Engineer: The target is a HicA family addiction module toxin from Chloroflexota.

Target sequence: MTRLPQIKGDRLVKALQKKDWYIDRSHGSHVIMRNDNKPGSKVVIPVHNKPIKPGILSNILKTTELTIEEIKGLL

Starting antibody Fv, numbered sequentially along each chain: VH: EVQLVESGGGLVQPGGSLRLSCAASGYESKSAPFHWVRQAPGKGLEWVGYNYAKRGESNYNEKFKGRFTISSDKSKNTAYLQMNSLRAEDTAVYYCSRNDKSFPLAYWGQGTLVTVSS VL: DIQMTQSPSSLSASVGDRVTITCRASQAVYIFLAWYQQKPGKAPKLLIYSSDELHTGVPSRFSGSGSGTDFTLTISSLQPEDFATYYCQEAWVAPSTFGQGTKVEIK

Backbone model:
Amino acid sequence: MTRLPQIKGDRLVKALQKKDWYIDRSHGSHVIMRNDNKPGSKVVIPVHNKPIKPGILSNILKTTELTIEEIKGLL
Amino acid sequence: EVQLVESGGGLVQPGGSLRLSCAASGYESKSAPFHWVRQAPGKGLEWVGYNYAKRGESNYNEKFKGRFTISSDKSKNTAYLQMNSLRAEDTAVYYCSRNDKSFPLAYWGQGTLVTVSS
Amino acid sequence: DIQMTQSPSSLSASVGDRVTITCRASQAVYIFLAWYQQKPGKAPKLLIYSSDELHTGVPSRFSGSGSGTDFTLTISSLQPEDFATYYCQEAWVAPSTFGQGTKVEIK
């Protein structure tokens, strides 16, 4: 629980862009990202002034196949 | 080498129509949207809109009130700007531009001039 | 629509000067802000994306900062080739909008 960092959505978008994820479109307050090296994949990033909820962050890490340590190194 | 080449500009009378083309070549930009940006003589940049063929989406600056339509042909890697009911204030250089994956408008053509005059 | 206000509209500077240009959005655009350089008769050229990331090939004397509504482009030591007009652009929502531009001239 407390091991997950407090990351805002816009910072996570920027980190994922460094790992070949690109913004496909935005929808309301959400950014949809894709990666051509992972066909059919997408992640949905809520962009607010508050950090991403831990459950959402966990799902994003699972889908992108990135570790917490890798994401922290990209911030 | 990525290239964007606009064509179809020229002189047209008020009330007329004109279709601009933007041919993309080089880097395989398979899914990135095509944008149109215009610049009136001596003025700043004004976003016209985009077409994102992958999602069948277009979005426009409301200023043009349905007079302009942006489309694209993915098989030809070409975008189009259809301009109808042209007015003198539509006189501008029209640029086409595209995102690179992680960048906003990374690739630009050299522009094509549209002059609307009687 | 989001309005983007740049300041100053123009400035005069000497080679070697530190130059700062600001851009303010009428609504939050978070970090989704880009900067472009345009020389007369040429298409714009992307300098900075995501508020502070340099585009490939852009000299390190260019830097960006800011998030939310207030953004800054800085040229740490102005070079002769940097005299141009600079535009910010928000890339958060459609319609995407540009600032009105800042012309940087040689003094």

All structures and binding changes here are computed, not measured, and come from a model that predicts each variant's complex and scores its interface.

What happens with VH Y52->D and R55->K in CDR-H2, plus VH S102->R in CDR-H3?

Analyst: The variant is inferior by the score, with no reliable binding pose. In the starting design, VH Y52 hydrogen-bonds to target D24, VH R55 forms a salt bridge with D24, and VH S102 hydrogen-bonds to the backbone of target Q17. Aspartate near D24 could be repelled, but no substitution is isolated. The starting design remains the current lead.

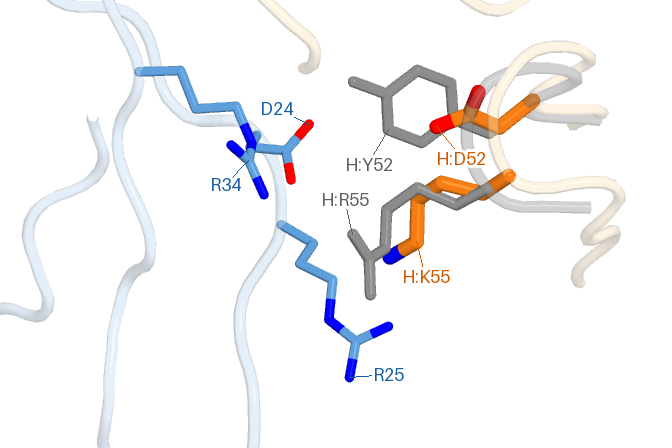
VH R55->K and Y52->D laid onto the earlier pose near target D24, R25 and R34, with old side chains gray, new ones orange and target residues blue. Each close-up shows one of several predicted models, with close polar atoms joined by dashes; only those that persist from model to model count as bonds in the text.

Engineer: What about VH S102->K with VL I31->T and S50->Q?

Analyst: Together they are expected to enhance affinity, and become the current lead. VL Q50 keeps serine's hydrogen bond to target Q17, and adds packing and a backbone hydrogen bond with target K14, plausibly helped by its longer reach along this helix. VL T31 rests against target D10 and K14, as isoleucine does. VH K102 gives up the Q17 hydrogen bond and only grazes target Q17 and D20.

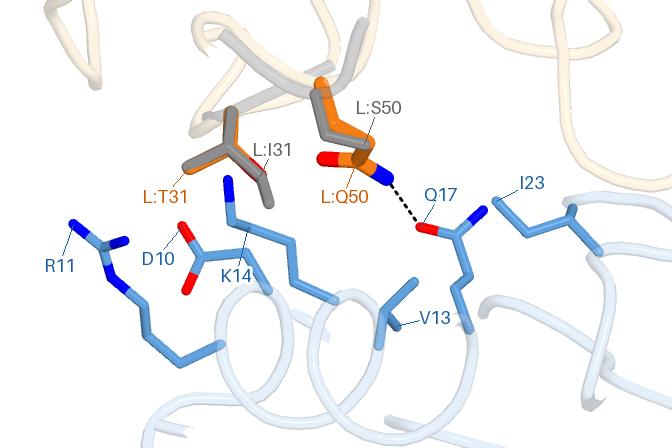
VL S50->Q and I31->T near target D10, K14 and Q17.

Engineer: How does VL Y30->L in CDR-L1 fare?

Analyst: It is far inferior by the score. The tyrosine lies against target D10 and the loop residues V47 and H48, while leucine yields no dependable pose. This partly polar patch seems to suit a broad ring better than a branched aliphatic chain.

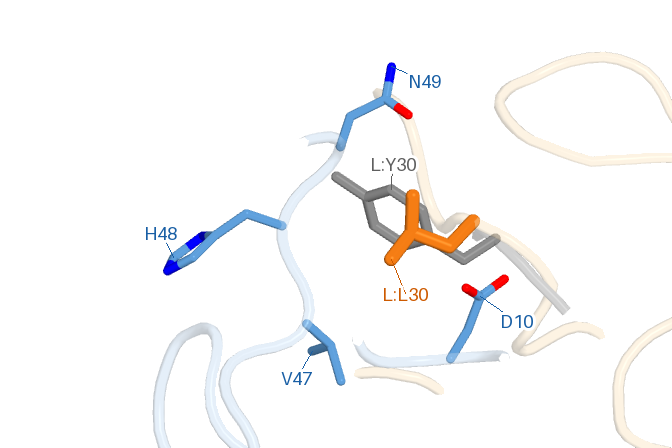
VL Y30->L near target D10, V47, H48 and N49.

Engineer: And VH K101->W in CDR-H3?

Analyst: That is expected to reduce affinity. Lysine lies along target Y22 and forms a salt bridge with target D36. Tryptophan touches both but has no charge to offer, which may explain the decline. VL T31 and Q50 also lose contacts with target K14.

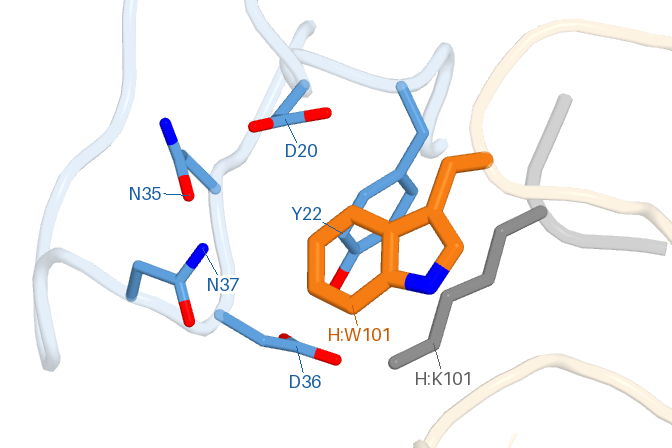
VH K101->W near target Y22 and D36.

Engineer: Suppose we combine VH Y52->W, VH K101->V and VL V93->Y.

Analyst: The score puts that far below the current lead, and no pose is trustworthy. It removes both the tyrosine that hydrogen-bonds to target D24 and the lysine paired with target D36. VL V93, in CDR-L3, has no consistent contact to lose. Their separate effects are unknown.

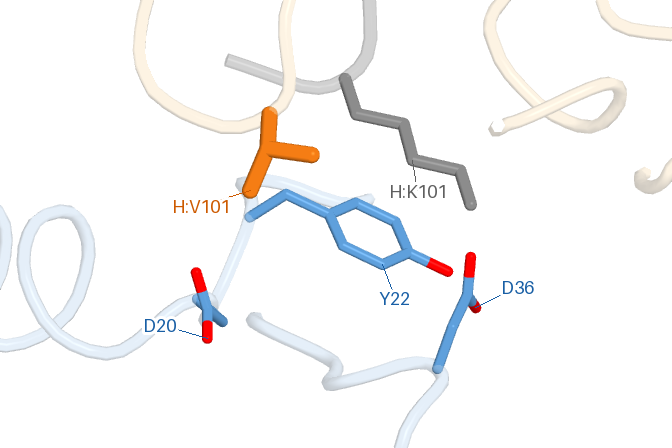
VH K101->V near target D20, Y22 and D36.

Engineer: What do VL Y30->N, D52->V and V93->T do?

Analyst: They are expected to reduce affinity, and the antibody docks differently. VL N30 leaves the tyrosine's patch to hydrogen-bond with the backbone of target E65, and VL T93 bonds to target K19. Valine cannot replace the salt bridge from VL D52 to target K14. The new contacts apparently fail to make up for the old.

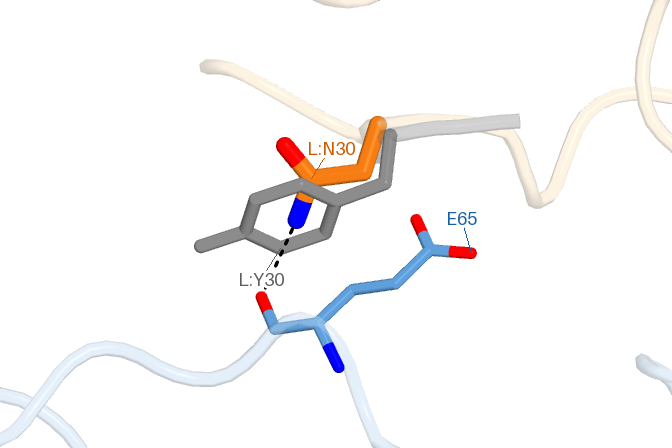
VL Y30->N near target E65, with the old binder laid onto the new pose.

Engineer: What if VH 102 goes back, with K102->S?

Analyst: This variant is superior by the score and becomes the current lead. Where lysine merely brushes the target, serine sits against Q17 and hydrogen-bonds to it, so a small polar group seems to fit better. The earlier gain therefore belongs to VL I31->T and S50->Q, though their shares remain unresolved.

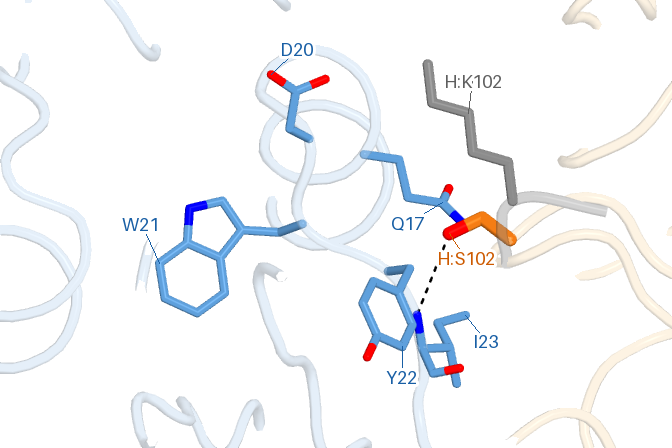
VH K102->S near target Q17, D20 and Y22.

Engineer: How about VL E53->T in CDR-L2?

Analyst: A large reduction in affinity is expected. Glutamate forms salt bridges with target K14 and K18, one helical turn apart. Threonine is shorter and neutral, and the model finds no convincing pose.

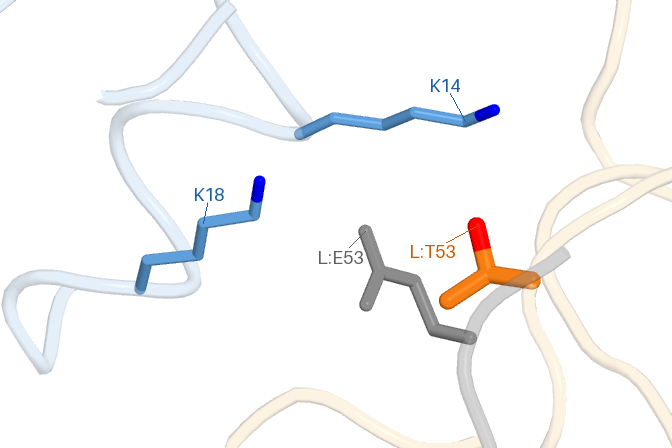
VL E53->T near target K14 and K18.

Engineer: And VH Y52->L on its own?

Analyst: By the score it is much inferior, with no settled pose. Tyrosine hydrogen-bonds to target D24, whereas leucine's side chain has neither a polar group nor a ring. Either loss could matter.

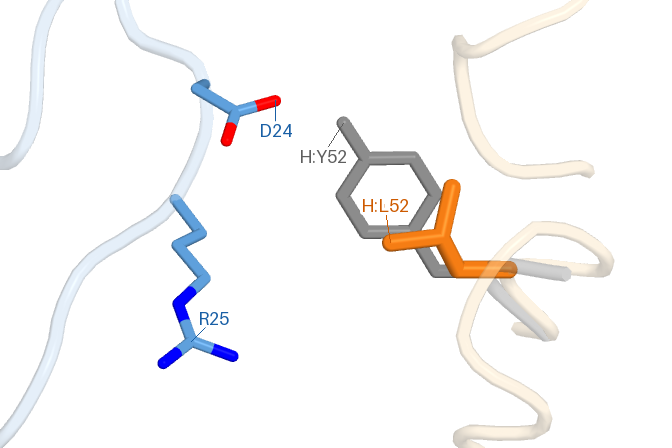
VH Y52->L laid onto the earlier pose near target D24 and R25.

Engineer: What does VL E53->Q give?

Analyst: It is expected to reduce affinity sharply, leaving no credible pose. Glutamine has nearly glutamate's size and shape but cannot form salt bridges with target K14 and K18. Taken with threonine, this suggests that the negative charge is what matters.

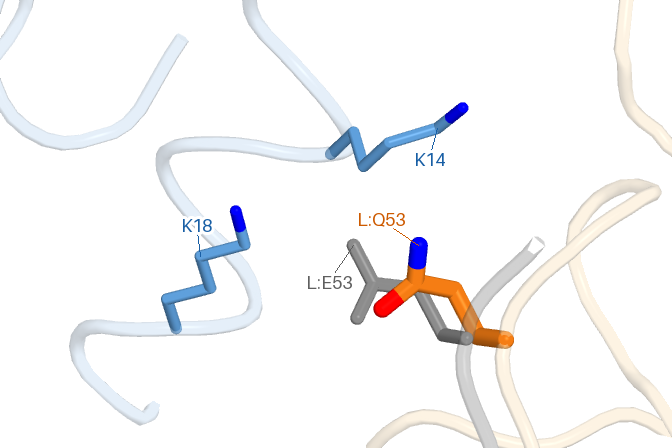
VL E53->Q near target K14 and K18.

Engineer: What about VL F32->N in CDR-L1?

Analyst: The variant is far inferior by the score, and its pose is uncertain. Phenylalanine nestles against target D10, V13, I23 and V47, a mostly hydrophobic patch where helix, strand and loop meet. Small, polar asparagine probably cannot fill it.

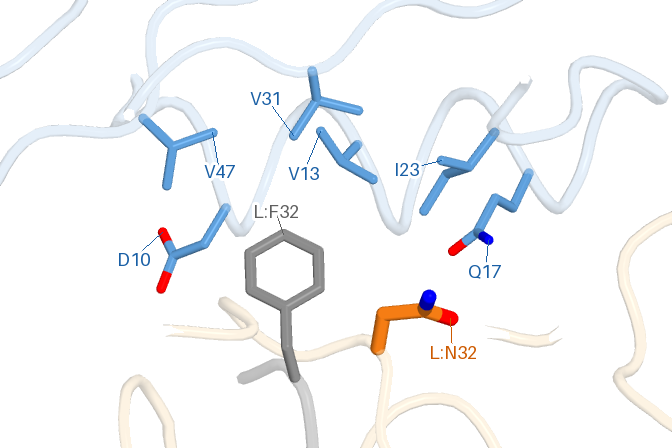
VL F32->N near target D10, V13, I23 and V47.

Engineer: Where does VH R55->D land?

Analyst: It is expected to enhance affinity and becomes the current lead. Arginine pairs with target D24 but sits close to the positive R25 and R34. Aspartate instead forms a salt bridge with R25, and VH Y52 now leans on R25 too. Trading repulsion for attraction may outweigh the loss of a VH Y52 hydrogen bond and a VH K54 salt bridge, both to D24.

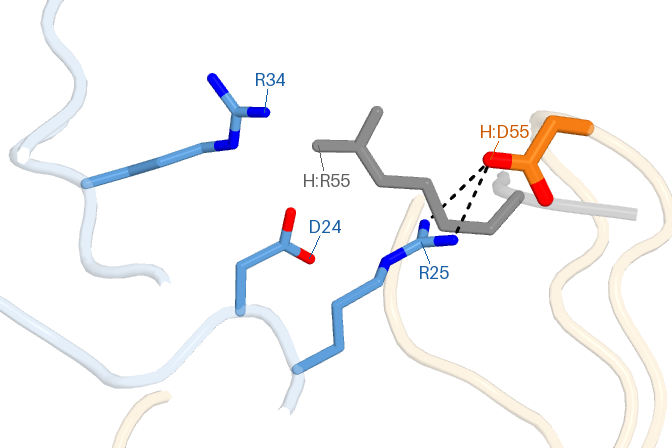
VH R55->D near target D24, R25 and R34.

Engineer: And VH D55->E?

Analyst: That is far inferior by the score. The salt bridge with target R25 persists, VL Y30 loses its contact with target N49, and VH K54 is no longer close to target R34. These changes do not explain so large a drop, but negative charge alone appears insufficient here.

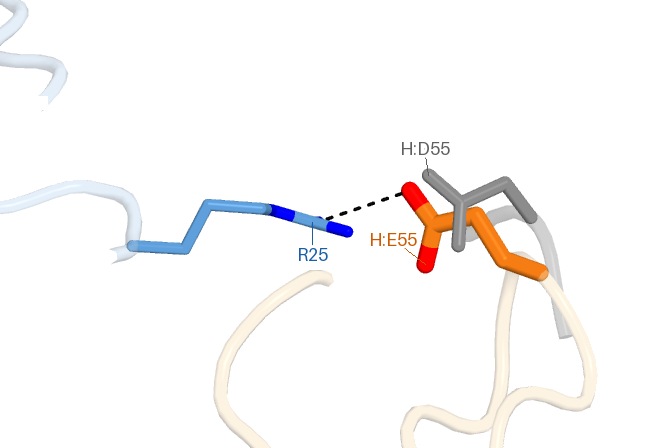
VH D55->E near target R25.

Engineer: What comes of VH Y52->K, D55->E and K101->W together?

Analyst: Affinity is expected to fall steeply, and no pose is reliable. The current lead's contacts at stake are VH Y52 with target R25 and the D24 backbone, VH D55 with R25, and VH K101 with target Y22 and D36. The latter two substitutions are each unfavorable alone, so the effect of Y52->K cannot be separated.

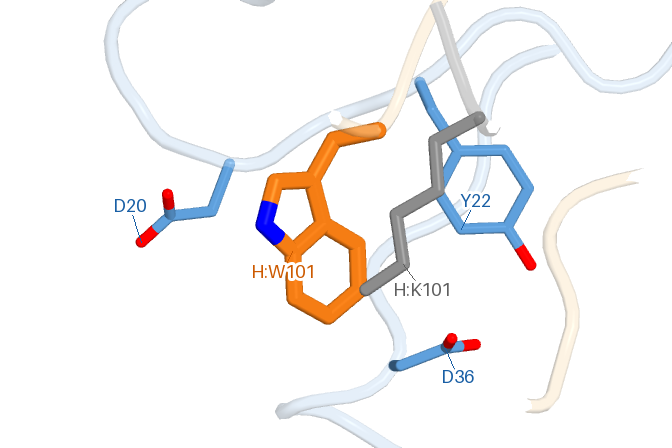
VH K101->W near target D20, Y22 and D36.

Engineer: How does VH Y52->R compare?

Analyst: It is greatly inferior by the score. Arginine keeps the hydrogen bond to the backbone of target D24, but replaces tyrosine's packing on R25 with a nearby like charge, even as VL E53 and W92 gain contacts. Since neutral leucine also fares poorly, repulsion is probably only part of it, and the tyrosine ring itself may matter.

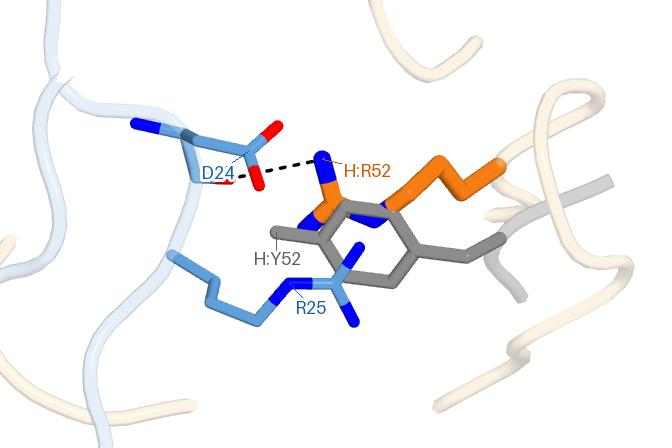
VH Y52->R near target D24 and R25.

Engineer: What about VH E57->R in CDR-H2?

Analyst: The prediction is a large reduction in affinity. Glutamate lies against target R25 and forms a salt bridge with it, while arginine puts two positive charges together, a likely cause of the drop. VH Y52 also loses its packing on R25, and VH K101 its salt bridge with target D36.

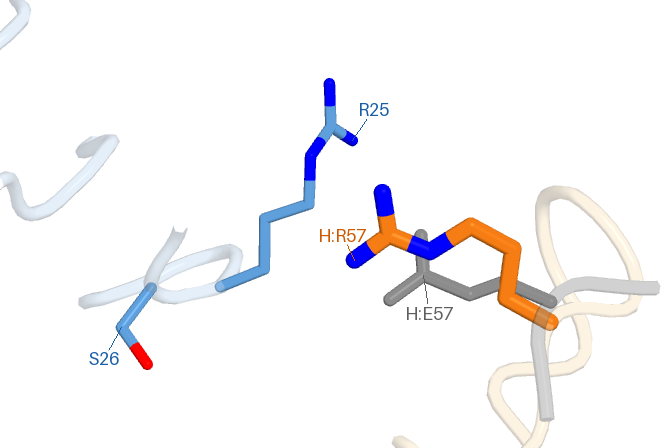
VH E57->R near target R25 and S26.

Engineer: Which design is best overall?

Analyst: The one carrying VH R55->D, VL I31->T and VL S50->Q. It is far superior to the start by the score, with a confidently predicted interface, though real binding is unknown.

Final sequences: VH: EVQLVESGGGLVQPGGSLRLSCAASGYESKSAPFHWVRQAPGKGLEWVGYNYAKDGESNYNEKFKGRFTISSDKSKNTAYLQMNSLRAEDTAVYYCSRNDKSFPLAYWGQGTLVTVSS VL: DIQMTQSPSSLSASVGDRVTITCRASQAVYTFLAWYQQKPGKAPKLLIYQSDELHTGVPSRFSGSGSGTDFTLTISSLQPEDFATYYCQEAWVAPSTFGQGTKVEIK

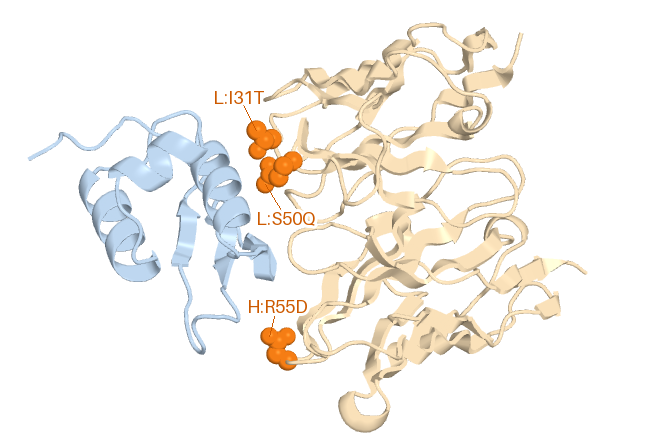
The whole final complex, with the target pale blue, the binder pale orange and side chains that differ from the start as orange spheres.

Engineer: So what does this target want from a binder?

Analyst: The predictions favor complementary charges at three sites. Target K14 and K18 take glutamate at VL 53, with VL D52 also pairing with K14. Target R25 takes aspartate at VH 55 and glutamate at VH 57. Target D36 takes lysine at VH 101.

They also favor aromatic rings: VL F32 on target V13, I23 and V47, VL Y30 on the V47 to N49 loop, and VH Y52 beside D24 and R25. VL W92 covers target S29, V31 and V47, though no variant tests it. Along the target helix, the preferred residues are neutral and polar: serine at VH 102, and VL T31 with Q50.

The predictions argue against neutralizing VL E53, replacing the rings at VL 30, VL 32 or VH 52, putting positive charge beside target R25, swapping VH K101 for tryptophan, or lengthening VH D55 even to glutamate.